# Editing a nanobody against a cyanobacterial DUF2783 protein

The target is a DUF2783 domain-containing protein from Cyanobacteriota: MTEYSQDHYFHLIEQLLQCPSGSEPEVLDQHPELLNPTLVKTLMQVATMMAHQDNQDAAKFLIYVARQLSKELGLYPQISQNEQV

The starting nanobody, numbered sequentially along its chain: EVQLLESGGGLVQPGGSLRLSCAASGFSIYDFAMSWVRQAPGKGPEWVSGITAILGRPYYAASVKGRFTISRDNSKNTLYLQMNSLRAEDTAVYYCARGRGLGEEALNGPRGQGTLVTVSS

Structure prediction before any mutation:
Amino acid sequence: MTEYSQDHYFHLIEQLLQCPSGSEPEVLDQHPELLNPTLVKTLMQVATMMAHQDNQDAAKFLIYVARQLSKELGLYPQISQNEQV
Amino acid sequence: EVQLLESGGGLVQPGGSLRLSCAASGFSIYDFAMSWVRQAPGKGPEWVSGITAILGRPYYAASVKGRFTISRDNSKNTLYLQMNSLRAEDTAVYYCARGRGLGEEALNGPRGQGTLVTVSS
Repeated sequence: MTEYSQDHYFHLIEQLLQCPSGSEPEVLDQHPELLNPTLVKTLMQVATMMAHQDNQDAAKFLIYVARQLSKELGLYPQISQNEQV
Repeated sequence: EVQLLESGGGLVQPGGSLRLSCAASGFSIYDFAMSWVRQAPGKGPEWVSGITAILGRPYYAASVKGRFTISRDNSKNTLYLQMNSLRAEDTAVYYCARGRGLGEEALNGPRGQGTLVTVSS
């Protein structure tokens, strides 16, 4: 497993933030080696930081990308199977 | 309150240089993508240069690459644009803009009143 530095993930996130609307899949496809659960985690970490810094437009966008990427990677949260009360 | 105040514009001959400043208040310029955008008379706004929020990397439009240099000073919360080898087509009002990202995203965020740069013989 090739581990990439945090700066590699940050660079991709910056490209996503600046790309034309609707070009996000094309940007992601240019970096197939980074399309993994670590990118999803990093997107959420950066979004949390940006929300704390009152950069809410960026935070909302990154959360959206993280959700879409999780869907494409098959990383959907499982709804726990609850017993009926 | 978010405020951006551009300065340093003026009249300059082709081939000359100017340095623009943008004093920011109400936020830290290191927490946002910061850009210079310009608008020539009768034209739409054009993104010129910016520094990214996360890594602080500078980027430039093709029309200015090699001639313009963007920088920032954390102690003064100020964004700069050094403009060298100026051409008539650089004539515009220059705005400092805050955004989530660079390029066209910068056109949608807060910006200052602008500073006029006129390049004329």

All structures and binding changes described here are computational predictions, not experimental observations.

## Threonine 52 to glycine, leucine 102 to valine

The first mutant shrinks two binder side chains. Thr52, in the CDR2 loop, rests against target Glu14 and hydrogen-bonds to it, while Leu102 in CDR3 grazes target Gln18.

Computed binding goes down, so the starting design remains the template for further edits. No reliable bound structure emerges, which leaves the cause open.

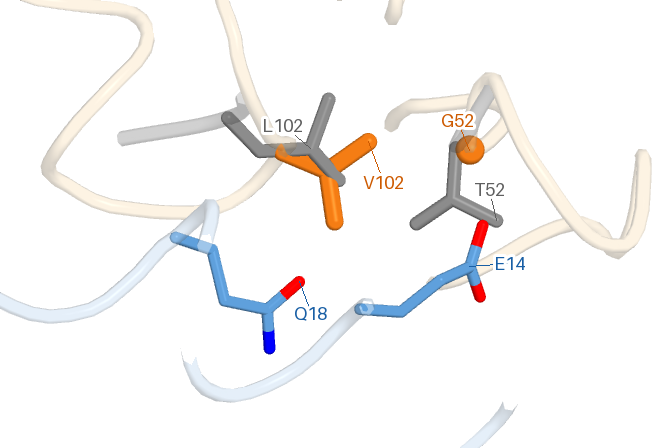
Threonine 52 to glycine and leucine 102 to valine, with old side chains in gray, new ones in orange, and target Glu14 and Gln18 in blue. In every panel, a dashed line is a polar contact in that particular model; the text counts only contacts that most of the models share.

## Aspartate 31 to asparagine, alanine 53 to valine

In CDR1, Asp31 lies against target Gln53 and makes a backbone hydrogen bond to target Asn55. Ala53 in CDR2 only brushes target Glu14 and Met50.

Predicted affinity rises, and this mutant becomes the template. Asn31 keeps the same contacts without the negative charge, and Val53 takes over packing against target Met50 from the binder's Ile54. Valine's larger nonpolar surface plausibly suits methionine, though either edit could supply the gain.

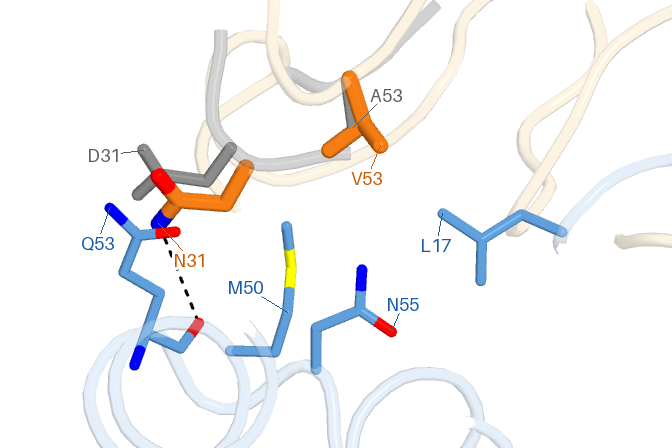
Aspartate 31 to asparagine and alanine 53 to valine, with target Leu17, Met50, Gln53 and Asn55.

## Serine 28 to threonine, tyrosine 30 to serine

Both edits fall in CDR1, where neither Ser28 nor Tyr30 has a lasting contact with the target.

The pair is predicted to be beneficial and is carried forward. Thr28 and Ser30 make no steady contact either, so direct interactions do not explain the gain. An effect on loop shape is one possibility.

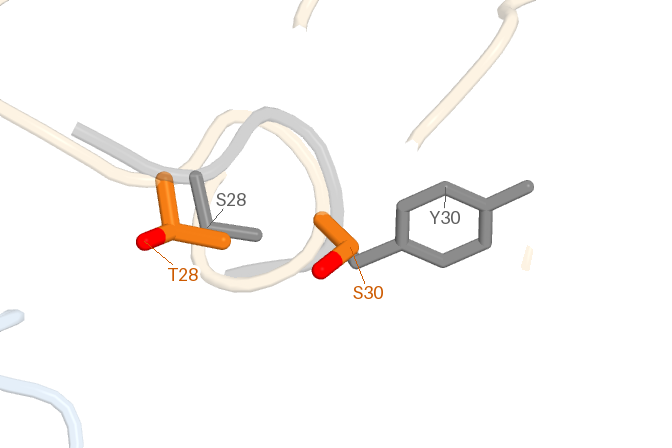
Serine 28 to threonine and tyrosine 30 to serine, with no target residue near enough to draw.

## Phenylalanine 32 to isoleucine, leucine 55 to tyrosine, glycine 56 to serine, leucine 102 to isoleucine

The binder's Phe32 leans on target Asn55. Leu55 in CDR2 covers Phe10, His11 and Glu14 on a target helix, with a backbone hydrogen bond to that glutamate. Binder Gly56 and Leu102 skim target Glu14 and Gln18, respectively.

Computed binding goes down sharply, and the template stays. The complex cannot be modelled with confidence. Crowding against the helix by tyrosine and serine is plausible, but the four edits cannot be separated.

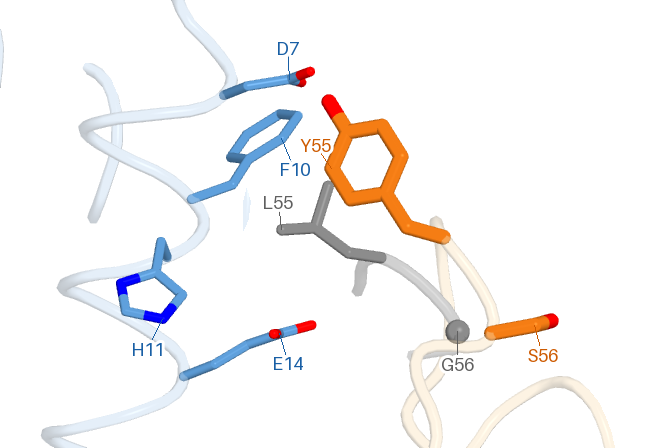
Leucine 55 to tyrosine and glycine 56 to serine, overlaid on the earlier design's pose beside target Asp7, Phe10, His11 and Glu14.

## Leucine 55 to phenylalanine, arginine 57 to tyrosine, tyrosine 59 to phenylalanine, arginine 100 to tyrosine

In CDR2, Leu55 sits on the target helix, Arg57 grazes target Asp7 and His11, and Tyr59 just reaches that histidine. Arg100 in CDR3 lies across target Leu17, Ala58 and Phe61 and hydrogen-bonds to the leucine's backbone.

This combination is predicted to be very harmful and is dropped. Its binding geometry is uncertain, but a rigid ring at position 100 may be unable to copy arginine, whose flexible stem packs while its tip donates hydrogen bonds.

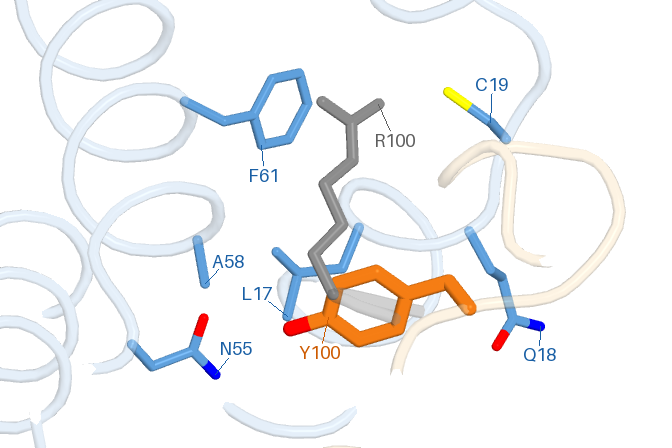
Arginine 100 to tyrosine, overlaid on the earlier design's pose near target Leu17, Ala58 and Phe61.

## Threonine 52 to glycine, glutamate 104 to aspartate

This mutant removes the Thr52 side chain that bonds to target Glu14 and shortens CDR3's Glu104, which lightly touches target Pro20.

Predicted affinity falls, leaving the template unchanged. Gly52 hardly meets target Glu14, and Asp104 has no steady partner. Elsewhere, binder Ile54 trades target Val46 for Leu17, and binder Tyr59 gains target Gln18. The binder's Arg100 picks up target Asp57 but loses both its packing and its hydrogen bond with target Leu17, which may be the costly part.

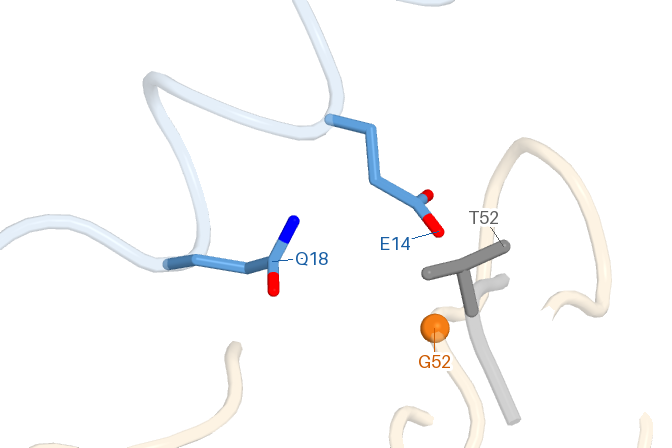
Threonine 52 to glycine, with target Glu14 and Gln18.

## Threonine 52 to histidine, glycine 101 to leucine

Here two small binder residues grow: Thr52, the partner of target Glu14, and Gly101, which skims target Leu17 and Gln18.

The mutant is predicted to be strongly deleterious and is set aside. No dependable complex is found. Both positions lie close to the target helix and may lack room for large side chains.

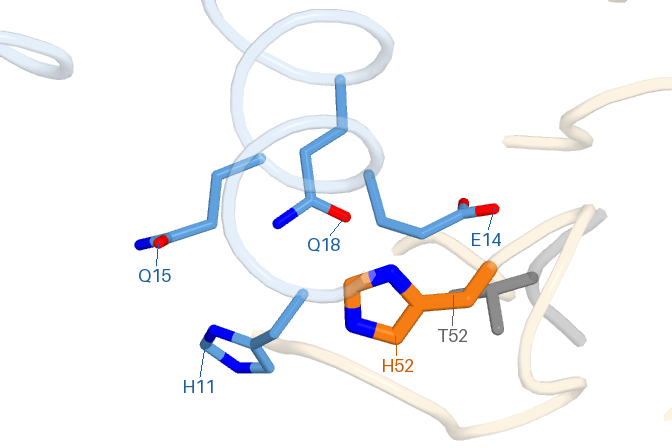
Threonine 52 to histidine, with target His11, Glu14, Gln15 and Gln18.

## Asparagine 31 to aspartate, valine 53 to isoleucine, arginine 100 to tyrosine, leucine 102 to phenylalanine

In the template, Asn31 engages target Gln53 and Asn55, and Val53 meets target Met50. In CDR3, Arg100 spans target Leu17, Ala58 and Phe61, while Leu102 brushes target Gln18.

Predicted affinity falls steeply, and none of the edits is kept. The new contacts cannot be assigned reliably. A second large loss involving Tyr100 casts suspicion on that edit without isolating it.

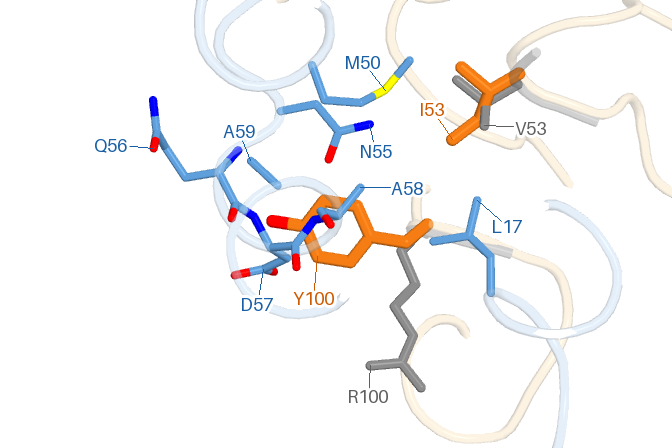
Arginine 100 to tyrosine and valine 53 to isoleucine, overlaid on the earlier design's pose near target Leu17, Met50, Asn55 and Ala58.

## Leucine 55 to tyrosine, glutamate 104 to leucine

A ring replaces the binder's Leu55, which covers target Phe10, His11 and Glu14. Its Glu104, at the edge of target Pro20, becomes nonpolar.

Computed binding goes down, so the template holds. Tyr55 keeps leucine's contacts and adds hydrogen bonds to the side chain and backbone of target Asp7, while Leu104 finds no steady partner. Other contacts form too, but binder Ile54 loses target Phe10 and Val46, and binder Arg100 loses its bond to target Leu17. The new hydrogen bonds may come at the expense of the surrounding fit.

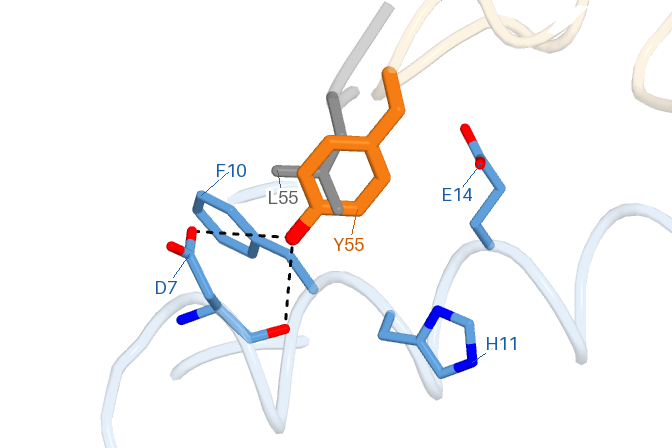
Leucine 55 to tyrosine, with target Asp7, Phe10, His11 and Glu14.

## Valine 53 to isoleucine, isoleucine 54 to phenylalanine, leucine 55 to isoleucine, leucine 102 to phenylalanine

The binder's Ile54 nestles among target Phe10, Ile13, Glu14 and Val46, flanked by Val53 on target Met50 and Leu55 on the helix. In CDR3, Leu102 only just reaches target Gln18.

Together these edits are predicted to be highly harmful, and they are discarded. No convincing bound arrangement appears. Every replacement is still hydrophobic, which suggests that size and branching matter as well.

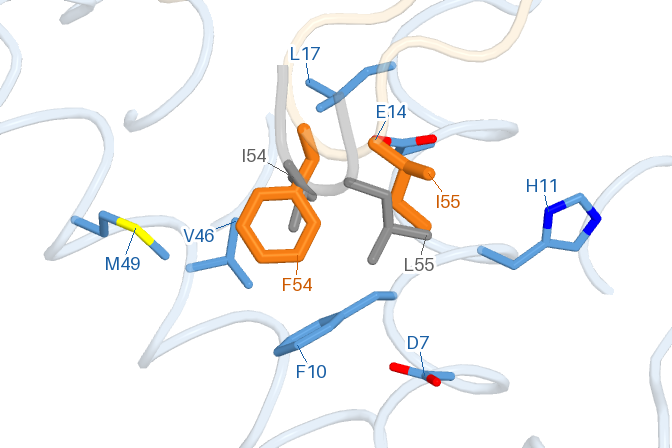
Isoleucine 54 to phenylalanine and leucine 55 to isoleucine, near target Phe10, His11, Glu14, Leu17 and Val46.

## Isoleucine 29 to valine, threonine 52 to glycine, leucine 102 to valine, glutamate 104 to aspartate

All four binder side chains get smaller. Ile29 has no steady target contact, Thr52 bonds to target Glu14, and Leu102 and Glu104 graze target Gln18 and Pro20, respectively.

Computed binding goes up, making this the new template. Val102 now packs against target Gln18, Gly52 makes only glancing contact, and Val29 and Asp104 have no lasting partners. Target Glu14 gains hydrogen bonds from the binder's Tyr59 and Val53 backbone. Binder Ile54 exchanges target Val46 for Leu17, and binder Glu105 leaves target Gln18.

The new bonds to the glutamate may compensate for the missing threonine. Context matters here: Gly52 with Asp104 lowers predicted affinity on the same template, and adding Val29 and Val102 reverses the result.

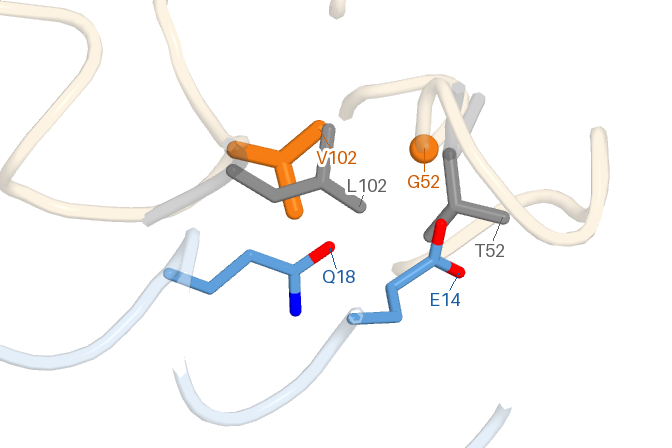
Threonine 52 to glycine and leucine 102 to valine, with target Glu14 and Gln18.

## Isoleucine 54 to methionine, glutamate 105 to arginine

The template's Ile54 now contacts target Phe10, Ile13, Glu14 and Leu17, while Glu105 in CDR3 scarcely touches that leucine.

Predicted affinity falls a long way, and neither edit is kept. Yet Met54 retains isoleucine's contacts and adds target Val46 and Met50. Arg105 bonds to the backbone of target Cys19, rests on target Ser21 and forms a salt bridge with target Glu24. These contacts do not explain the loss, though ordering long, flexible side chains can carry a cost.

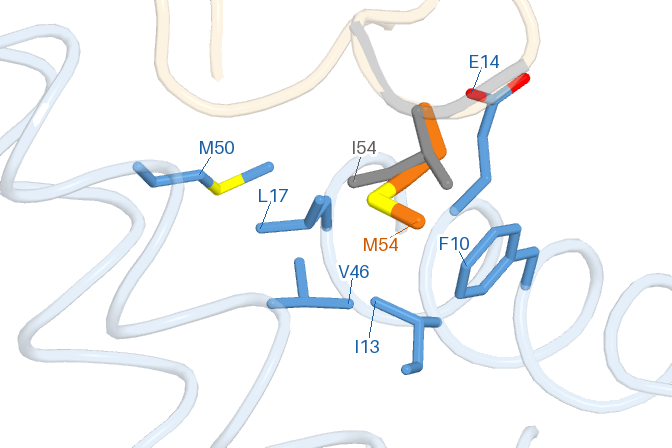
Isoleucine 54 to methionine, with target Phe10, Ile13, Glu14, Leu17, Val46 and Met50.

## Asparagine 31 to leucine, arginine 100 to tryptophan

Both binder positions become more hydrophobic. In this template, Asn31 hydrogen-bonds to the backbone of target Gln53 and Arg100 to that of target Leu17, alongside their packing.

The pair is predicted to be severely deleterious and goes no further. There is no trustworthy structure to inspect, but leucine's side chain cannot hydrogen-bond, and tryptophan probably cannot match arginine's reach.

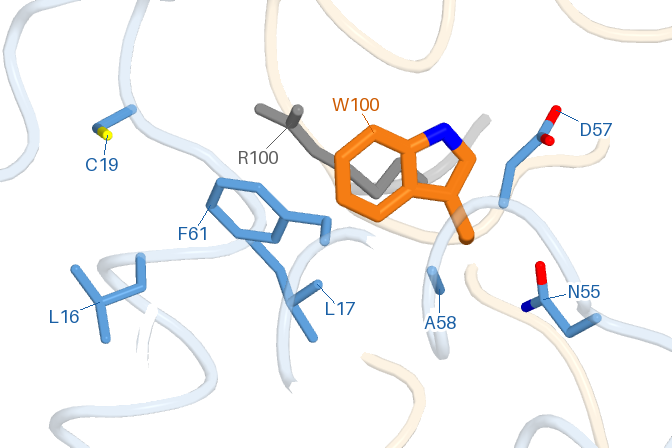
Arginine 100 to tryptophan, near target Leu17, Asp57, Ala58 and Phe61.

## Leucine 55 to asparagine, tyrosine 59 to serine

Both CDR2 residues pack against target Glu14 and hydrogen-bond to it, Leu55 through its backbone. Leu55 also covers target Phe10 and His11.

Computed binding goes down by a wide margin, and the template is retained. Asn55 holds on to the glutamate but loses both target rings, while Ser59 makes no steady contact. Lost nonpolar packing and the missing tyrosine hydrogen bond could each contribute.

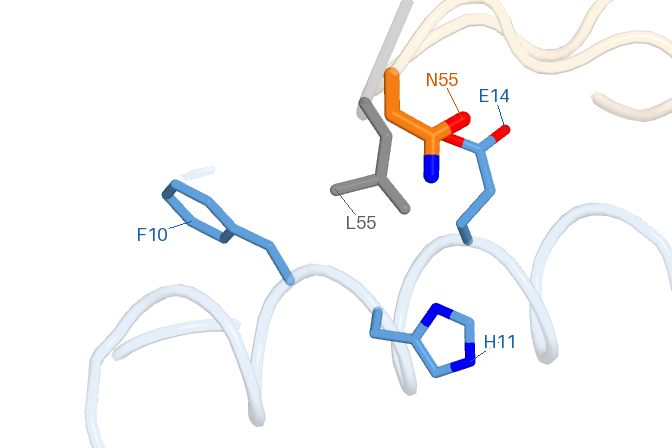
Leucine 55 to asparagine, with target Phe10, His11 and Glu14.

## Glycine 52 to aspartate, glycine 101 to threonine

Two binder glycines acquire side chains. Gly52 skims target Glu14 and Gln18, and Gly101 skims target Leu17 and Gln18.

The mutant is predicted to be very harmful and is not adopted. Its position on the target is unresolved. Aspartate could repel the nearby glutamate, and threonine could crowd the helix.

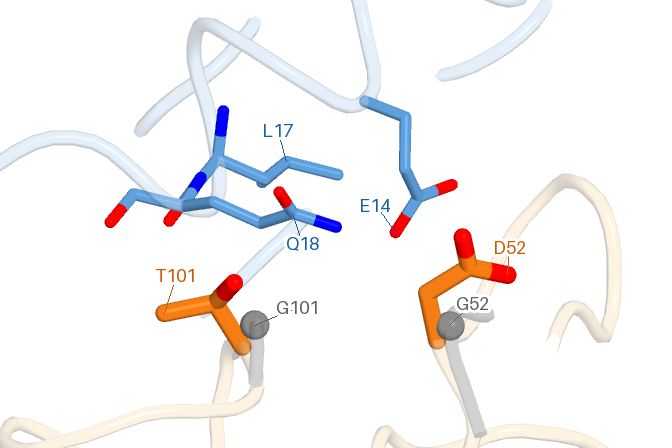
Glycine 101 to threonine and glycine 52 to aspartate, with target Glu14, Leu17 and Gln18.

## Leucine 55 to serine, glutamate 105 to leucine

The binder's Leu55, lying over target Phe10, His11 and Glu14, becomes small and polar. Its Glu105, grazing target Leu17, becomes nonpolar.

Predicted affinity falls sharply, so the template stands. No clear binding mode emerges, but serine is probably too short to cover the surface that leucine does.

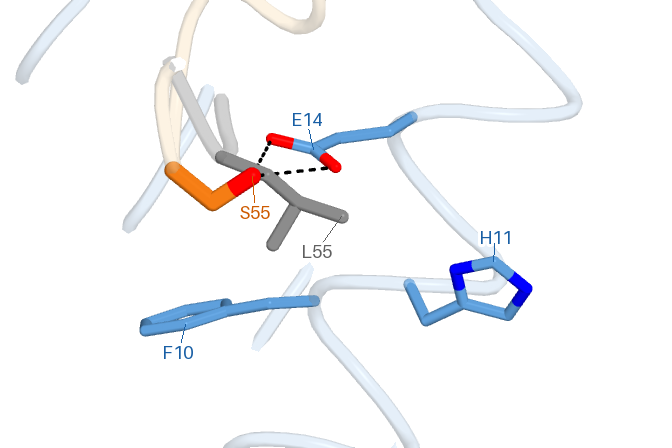
Leucine 55 to serine, with target Phe10, His11 and Glu14.

## Asparagine 31 to aspartate, valine 102 to phenylalanine

The binder's Asn31, bonded to target Gln53 and Asn55, reverts to its starting identity. Its Val102, against target Gln18, gains a ring.

Computed binding goes down heavily, and both edits are dropped. The modelled complex is too uncertain to read. Aspartate's charged side chain cannot donate a hydrogen bond to the target backbone, and phenylalanine may be too bulky.

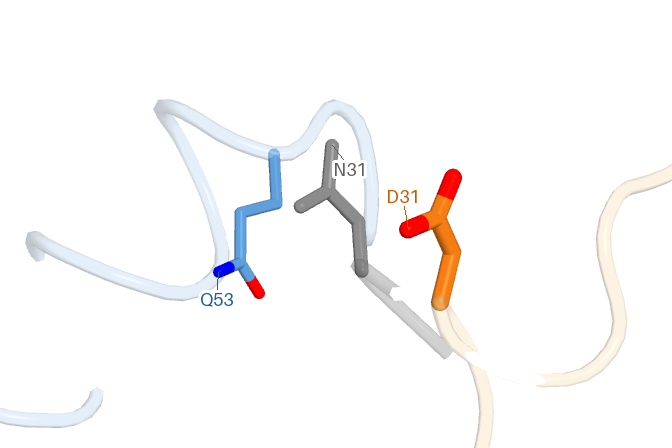
Asparagine 31 to aspartate, with target Gln53.

## Asparagine 31 to glutamine, arginine 100 to threonine

This mutant lengthens the binder's Asn31 beside target Gln53 and Asn55, and shortens its Arg100 over target Leu17, Ala58 and Phe61.

It is predicted to be strongly deleterious, and the template remains. Without a credible complex, any explanation is tentative: threonine likely cannot span arginine's patch, and glutamine may misplace its amide.

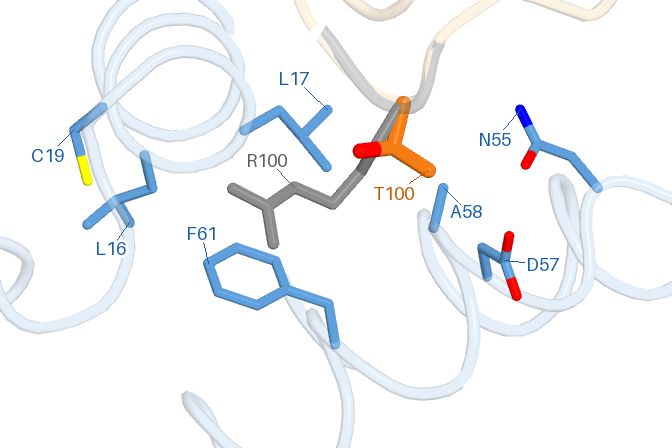
Arginine 100 to threonine, overlaid on the earlier design's pose near target Leu17, Ala58 and Phe61.

## The final design and what the predictions favor

The best design overall is: EVQLLESGGGLVQPGGSLRLSCAASGFTVSNFAMSWVRQAPGKGPEWVSGIGVILGRPYYAASVKGRFTISRDNSKNTLYLQMNSLRAEDTAVYYCARGRGVGDEALNGPRGQGTLVTVSS

It carries Thr28, Val29, Ser30, Asn31, Gly52, Val53, Val102 and Asp104. Its computed binding is far better than the starting nanobody's, and its interface is modelled with moderate confidence.

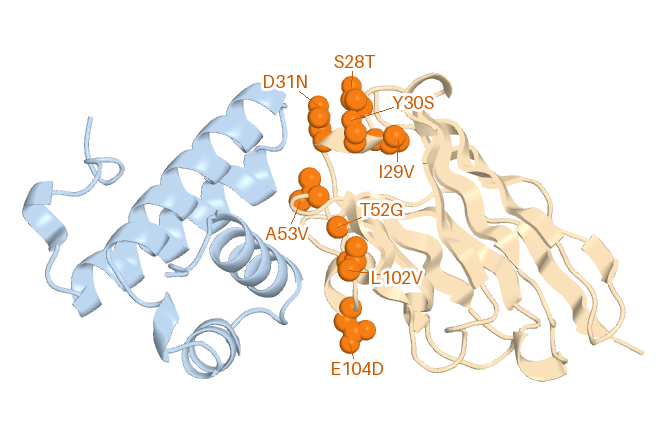
The whole final complex, with the target in pale blue, the binder in pale orange and side chains that differ from the start as orange spheres.

Because every mutant combines edits, preferences at single positions are inferences. The predictions favor a compact aliphatic CDR2 tip: Val53 on target Met50, Ile54 against target Phe10, Ile13 and Leu17, and Leu55 over target Phe10 and His11. The backbones of these binder residues join Tyr59 in hydrogen-bonding to target Glu14. Binder position 52 seems to need a small residue, with glycine favored only in suitable company.

In CDR1, the predictions favor a short amide at 31 for target Gln53 and Asn55, supported by Phe32. In CDR3, they favor Arg100 across target Leu17, Ala58 and Phe61, glycine at 101, and a modest valine at 102 against target Gln18.

They argue against replacing the binder's Ile54 or Arg100, placing aromatic or small polar residues at 55, and adding bulk at 52, 101 or 102. Extra contacts alone do not ensure higher predicted affinity, and this target appears to reward a close fit around its Glu14 helix.